# A minibinder against a CheW-like domain-containing protein

The target was a CheW-like domain-containing protein from Paenibacillaceae.

Target sequence: MCPIINQLNVVYMESKYVKAEHPIILVDGISLDKIIDEQYPDRFFLGLIPTIVDWMILRKEAYLVQRRFNTSQGIHILPILMCPDDCDLACTLIVAEVEVSEKLVKWKRIGVDTSRYDESCVYEEYIGTEVEWLDKIPELIFSKEDYEQLNIIYTLNEIQDE

Starting binder: NKVTEEDLDELIKFVIEGDKKYRELLKYIARELEDLGEEDLAEDLVAKVREVRKYRDGNPEKFEEAKRALEEAKPELLAVFRR

Co-folded model of the target and the binder:
């Protein structure tokens, strides 16, 4: 019996609050914000957009997100959706607990990040230290080939060393 | 890094009015601050913009406080860009 593998696609579409085409994450043909909104309709998740690093206001936050995505093995917390109006890590931020293995990438849980940065935190590590996990969202399992489509979202396209 | 007083004035205006044009201008200004080594000032500007937006339609006293805080940030921002 084969494990159930979810299909991941990245497509360019308009979203509820963004009237220009931009990357959208589809899981089994359904946008990620809609998947979450269907289970939590009173939480105002509909219209959140992927954490498109090129859109993030501060380079410091864009670098944090990109570094998390580039984790090659093990478990980490990845920002996956943000508020389109703020494009930052401080407003509504949806994260996934990601397990990377040889052939698969699993989003074990999805939740709302409630982490707070203060000077006692290591900046690179604070996101994901406090998360309200959205237990109605099932584990999602992707092939590494499908997962690579997320590179368009998580690759910063400006000069990086000046 | 040719941020002008006019750019700062437009940012403040767009933020107060709720005009989404503020986003590209904020990104430009904040990233210019980062390029100048002023990361704390960039983060502070972003936070002040967020406060104005948070209270724009819900709490008149807090909105006026946030608006004033944003407007009062302008002299320091301008000084950084004029050095």
């Amino acid at each position: 019996m084969c494990p159930i593998i979810n299909q991941l696609n990245v497509v360019y579409m308009e979203s509820k609050y963004v009237k220009a085409e931009h990357p959208i994450i589809l899981v089994d043909g359904i946008s990620l914000d809609k998947i979450i909104d269907e289970q939590y309709p009173d939480r105002f998740f509909l219209g959140l957009i992927p954490t498109i690093v090129d859109w993030m206001i501060l380079r410091k936050e864009a670098y944090l997100v990109q570094r998390r995505f580039n984790t090659s093995q093990g478990i980490h917390i990845l920002p996956i959706l943000m508020c389109p109006d703020d494009c930052d890590l401080a407003c509504t931020l949806i994260v996934a607990e990601v397990e990377v293995s040889e052939k698969l990438v699993k989003w074990k849980r999805i939740g709302v990040d409630t982490s707070r940065y203060d000077e006692s935190c290591v900046y690179e590590e604070y996101i994901g230290t406090e998360v309200e996990w959205l237990d109605k969202i099932p584990e999602l399992i992707f092939s590494k080939e499908d997962y690579e489509q997320l590179n368009i979202i998580y690759t910063l396209n400006e000069i990086q060393d000046e | 890094n040719k941020v002008t007083e006019e750019d700062l004035d437009e940012l403040i205006k767009f933020v107060i009015e709720g005009d989404k044009k503020y986003r590209e201008l904020l990104k430009y200004i904040a990233r210019e601050l980062e390029d100048l080594g002023e990361e704390d000032l960039a983060e502070d500007l972003v936070a002040k913009v967020r406060e104005v937006r948070k209270y724009r339609d819900g709490n008149p006293e807090k909105f006026e406080e946030a608006k004033r805080a944003l407007e009062e940030a302008k002299p320091e921002l301008l000084a950084v860009f004029r050095r």

All structures and effects on binding described here were computed, not measured.

## Helix 2 beside the target's acidic loop

The first mutant, Y22K in binder helix 2, ranked higher than the starting design. Lysine kept the tyrosine's hydrogen bond to the backbone of target D85. Binder R23 settled against target W55 and binder E34 gained a salt bridge to target R59, while binder R23 and R53 lost theirs to D85. A positive charge probably suited the target loop carrying D85, D86 and D88. This mutant became the parent sequence.

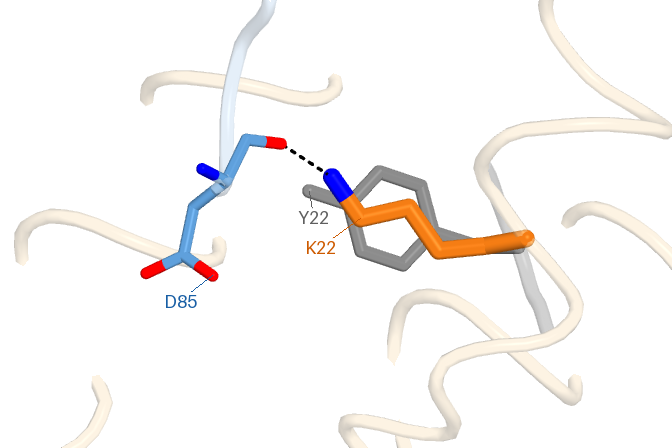
Y22K beside target D85, with the old side chain in gray, the new one in orange and the target in blue. The close-ups each come from a single predicted structure, whose polar contacts are dashed; the discussion ignores those that don't recur across predictions.

## The charged face of helix 3

E39Y/R50K scored level with the parent sequence and was not kept. Lysine at 50 preserved the salt bridge to target D88 and leaned on target D86, suggesting that either basic residue could serve. Tyrosine at 39 gave up a salt bridge to target K60 and found no lasting partner.

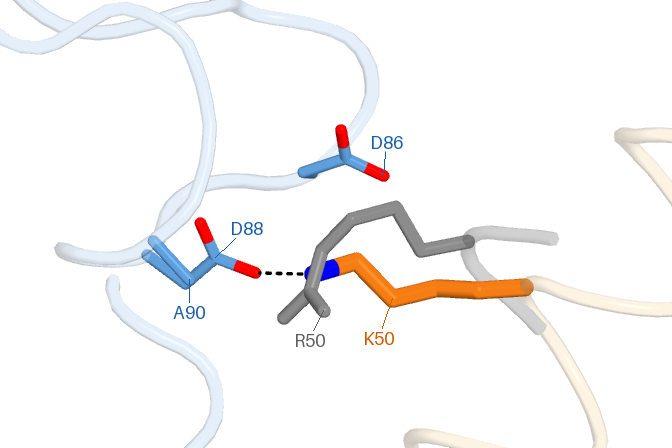
R50K with target D86, D88 and A90.

E39G alone was predicted to be harmless, leaving the parent sequence unchanged. Glycine also removed the bridge to target K60, so that ion pair apparently contributed little, as is common for salt bridges exposed to water.

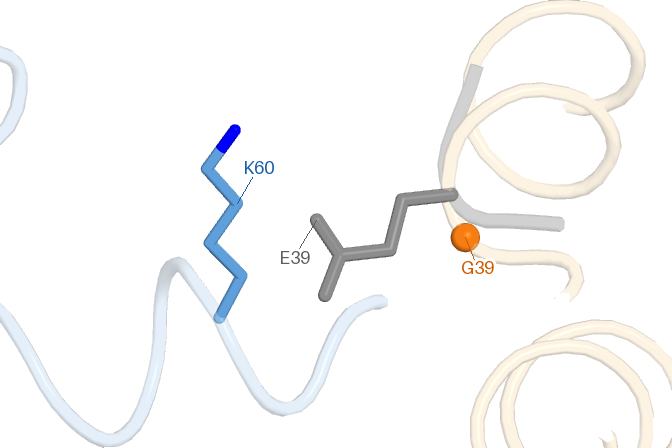
E39G with target K60.

## Helix 2 along the target surface

The triple mutant K20L/R31E/R53M ranked lower and was dropped. Leucine at 20 lost a hydrogen bond to the backbone of target Y17. Glutamate at 31 still lay against target R59, now with a complementary charge, but could not donate the arginine's hydrogen bonds to the backbone of target M56 and I57. Methionine at 53 stayed on target D85 without the salt bridge to target D86. Any of these losses could have mattered.

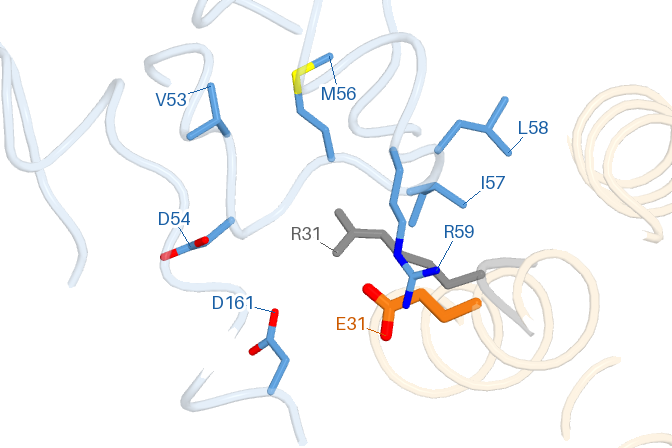
R31E with the target stretch around M56, I57 and R59.

K20P left the ranking about where it was and was not adopted. The hydrogen bond to target Y17 disappeared again, and even a proline in the helix was tolerated. That pointed to position 31 or 53 as the likelier source of the triple mutant's decline.

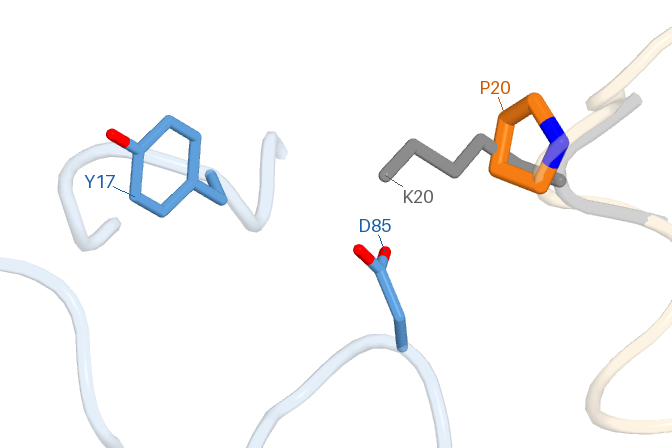
K20P with target Y17 and D85.

With K27R, the binder scored neither above nor below the parent sequence, which stayed in place. Arginine moved the backbone hydrogen bond from target D54 to W55 and spread across target W55, M56 and I57, where lysine had rested on I57 alone. The broader contact brought no predicted benefit.

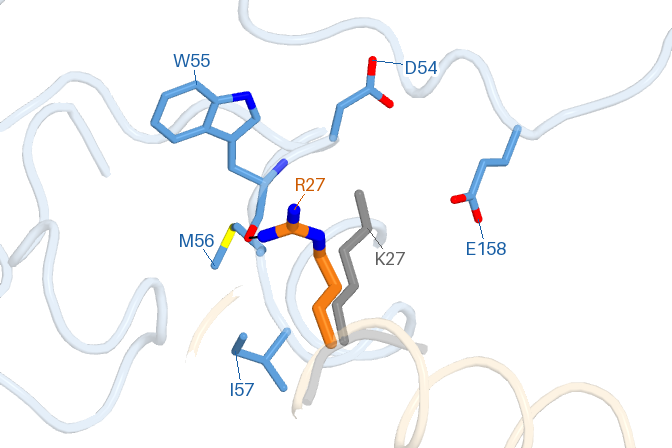
K27R with target D54, W55, M56 and I57.

R31L/D35Y was predicted to be harmful and was discarded. Both new side chains lay against target R59, but leucine lacked the hydrogen bonds to the backbone of target M56 and I57, and tyrosine lacked the aspartate's salt bridge to R59. Packing seemed a poor exchange for these polar contacts, although the two replacements could not be judged separately.

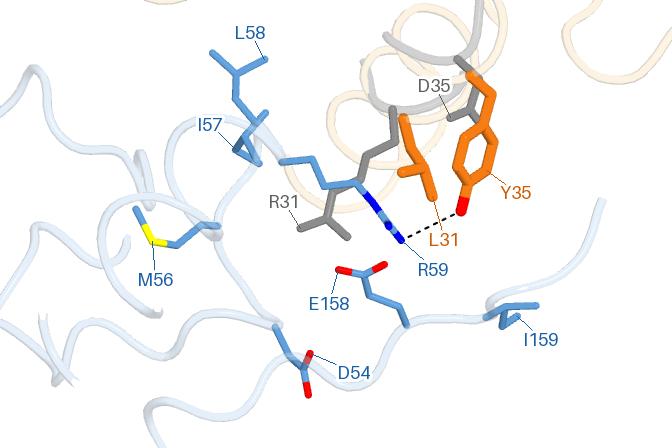
R31L/D35Y with target M56, I57, L58 and R59.

R31V/A47S scored above the parent sequence and took its place. Valine only grazed target R59, and position 47 in helix 3 had no persistent target contact before or after. Binder K20 came to rest on target D85, and binder K27 gained packing and a backbone hydrogen bond with target M56. That hydrogen bond had also appeared in the lower-ranked mutants carrying E31 and L31, so it was not a sufficient explanation. Neither replacement could be given the credit alone.

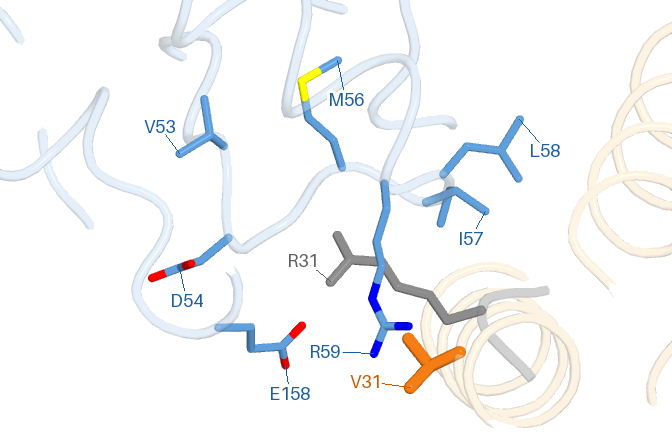
R31V with the target segment that includes M56, I57 and R59.

On this new background, V31R/D57A/A79K ranked lower and was set aside. Arginine recovered its hydrogen bonds to the backbone of target M56 and I57, while binder K27 lost its hold on M56 and binder K20 left target D85. Binder positions 57, in a loop, and 79, in helix 4, made no stable contact with the target. The cost could have come from the rearrangement around the arginine or from effects within the binder itself.

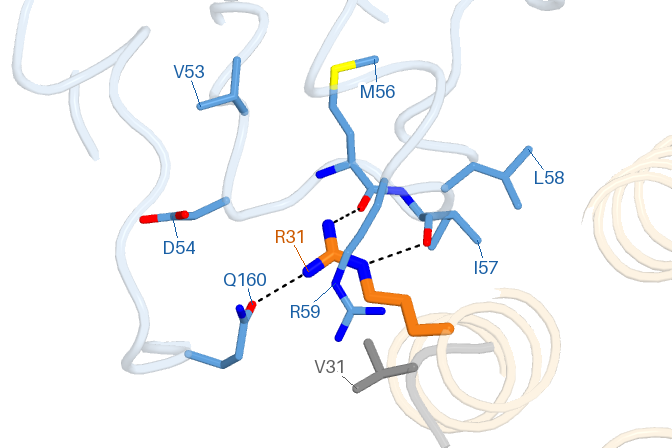
V31R with target M56, I57, L58 and R59.

## Helix 3 over target E61 and D88

R50G scored far below the parent sequence and was rejected. The arginine had formed salt bridges with target E61 and D88 while lying against target D88 and A90. With glycine, the binder could no longer be placed reliably on the target. Since lysine had been tolerated earlier, a long, positive side chain was probably what mattered, though glycine may also have destabilized the helix.

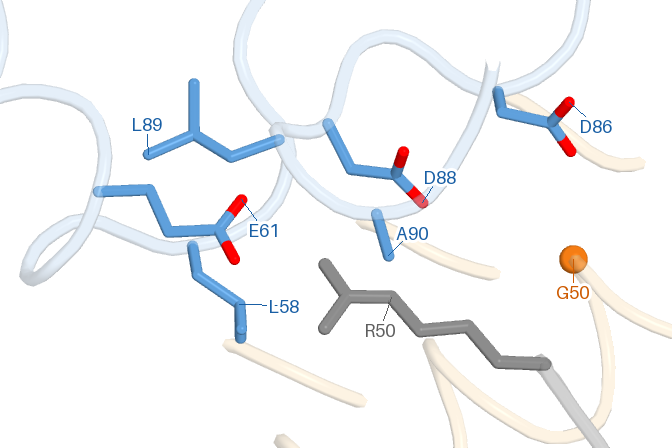
R50G with target E61, D88 and A90.

## Helix 2 over target W55, M56 and I57

K27F/A30V/V31R was predicted to be helpful and became the parent sequence. Phenylalanine gave up the lysine's backbone hydrogen bonds and covered target W55, M56 and I57. Valine at 30 pressed against target I57, which alanine had hardly reached, and arginine at 31 again bonded to the backbone of target M56 and I57. A plausible reading was a division of labor, with positions 27 and 30 burying nonpolar side chains while the arginine satisfied the backbone.

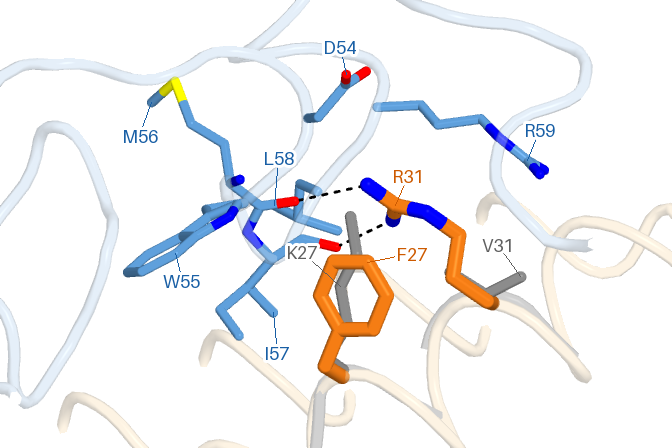
K27F/V31R with target W55, M56, I57 and R59.

F27H ranked about equally and was not carried forward. Histidine packed only on target I57 but restored hydrogen bonds to the backbone of target D54 and M56, and binder V30 reached target L58. These gains may have offset the smaller nonpolar contact.

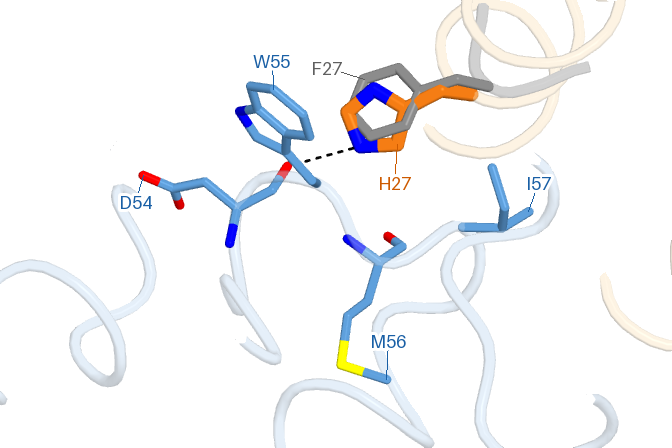
F27H with target D54, W55, M56 and I57.

The replacement F27L was also predicted to be harmless, and phenylalanine stayed. Leucine touched target W55 and I57 but not M56, and binder V30 again picked up target L58. Position 27 evidently did not require an aromatic ring.

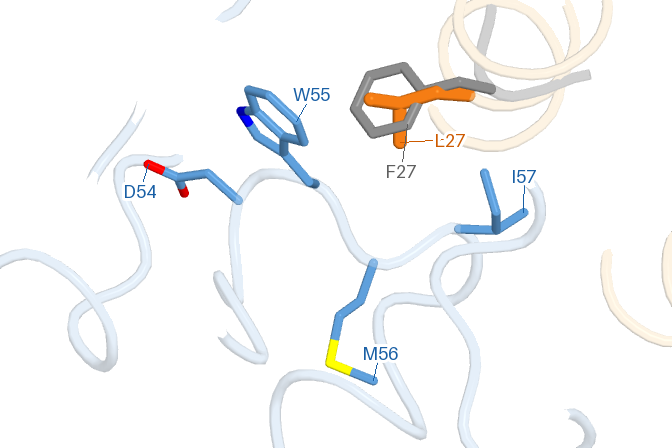
F27L with target D54, W55, M56 and I57.

## Charged side chains across both helices

D35R/R53P ranked far lower and went no further. Position 35 lost its salt bridge to target R59, position 53 lost its bridges to target D86 and D88, and neither new residue engaged the target steadily. Arginine may have been repelled by R59, and proline may have distorted helix 3, but their shares of the damage remained unknown.

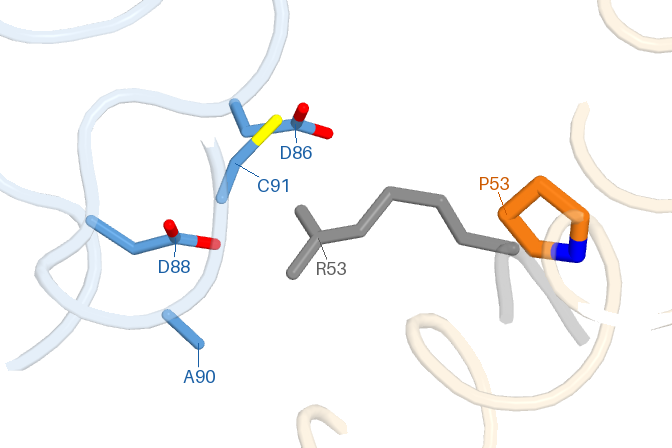
R53P with target D86, D88, A90 and C91.

R31V, this time alone, scored below the parent sequence, so arginine was retained. Valine scarcely reached target R59 and made no hydrogen bonds to the backbone of target M56 and I57. Here those bonds seemed to outweigh the arginine's closeness to the like-charged R59. Valine had earlier been part of an improvement, so either A47S had supplied that gain or the preference at 31 depended on its binder neighbors at 27 and 30.

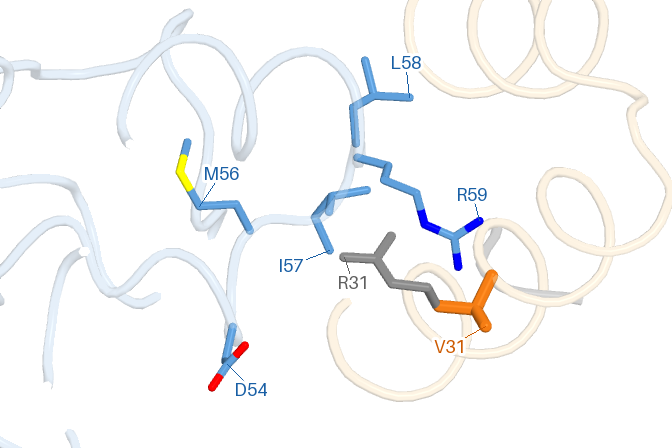
R31V with target D54, M56, I57, L58 and R59.

The pair R50Y/R53T was predicted to be very harmful and was not kept. Tyrosine found only target C91, threonine had no consistent partner, and the salt bridges from these positions to target E61, D86 and D88 were gone. As with R50G, the result suggested that this acidic surface needed positive charge opposite it.

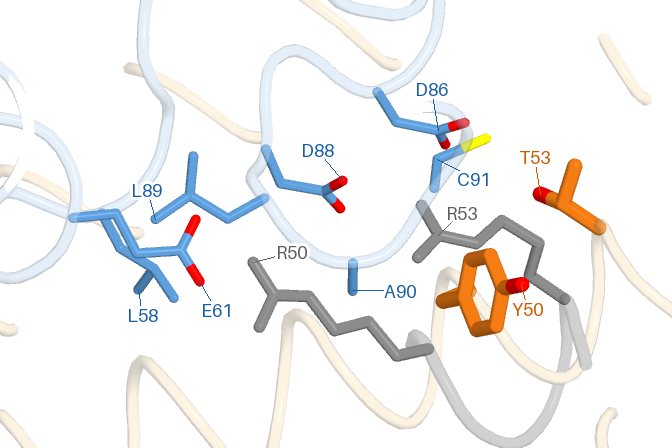
R50Y/R53T with target E61, D86, D88 and C91.

F27Y/D35G/E43R scored far below the parent sequence. The binder adopted a different pose, with Y27 against target Y17 and D85, and R43 bridging to target E14 and bonding to the nearby backbone. Glycine at 35 lost the salt bridge to target R59, and position 43 left target L58 and K60. Removing two acidic partners of that basic patch plausibly undid the original arrangement, and the new contacts did not compensate.

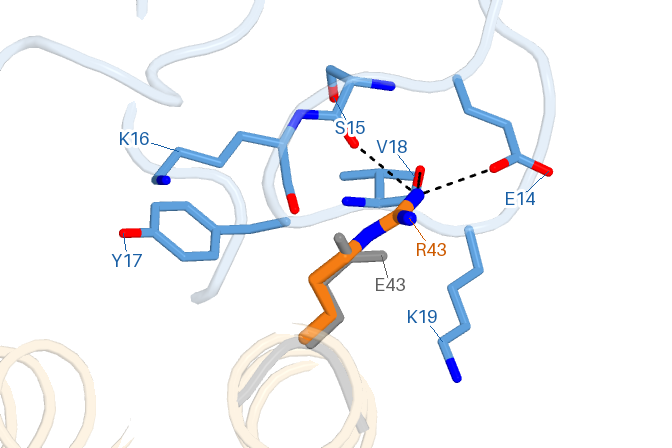
E43R with target E14 through K19, the old binder superimposed on the new pose.

## The assembled interface

The best design carried Y22K/K27F/A30V/A47S, with position 31 back at its original arginine. It ranked far higher than the starting binder, and its interface was predicted with confidence.

Final binder: NKVTEEDLDELIKFVIEGDKKKRELLFYIVRELEDLGEEDLAEDLVSKVREVRKYRDGNPEKFEEAKRALEEAKPELLAVFRR

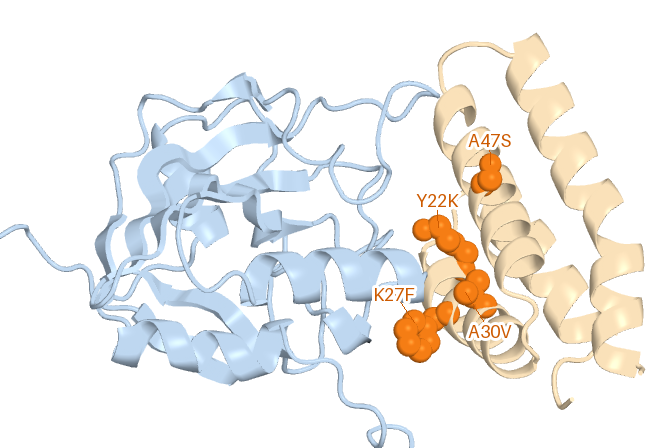
The final complex, with the target in pale blue, the binder in pale orange and the side chains that differ from the start as orange spheres.

The predictions favored a binder that matched three neighboring surfaces. The target's acidic region called for long, basic side chains: binder K22 at target D85 and D86, binder R53 at target D86 and D88, and binder R50 at target E61 and D88. The evidence was clearest for position 50, where lysine also appeared acceptable.

The nonpolar stretch from target W55 to L58 was covered by binder L26, F27, V30 and V46. Position 27 accepted leucine or histidine as well, while 26 and 46 were never varied. With F27 and V30 in place, arginine was preferred to valine at 31, probably for its hydrogen bonds to the target backbone.

The basic pair, target R59 and K60, was met by acidic binder residues E34, D35 and E43, although support for 35 and 43 came only from combined replacements and 34 was untested. Binder positions 20 and 39 had room for change. The predictions argued against stripping positive charge from 50 and 53 and, less directly, against putting proline at 53 or removing or reversing the negative charges at 35 and 43.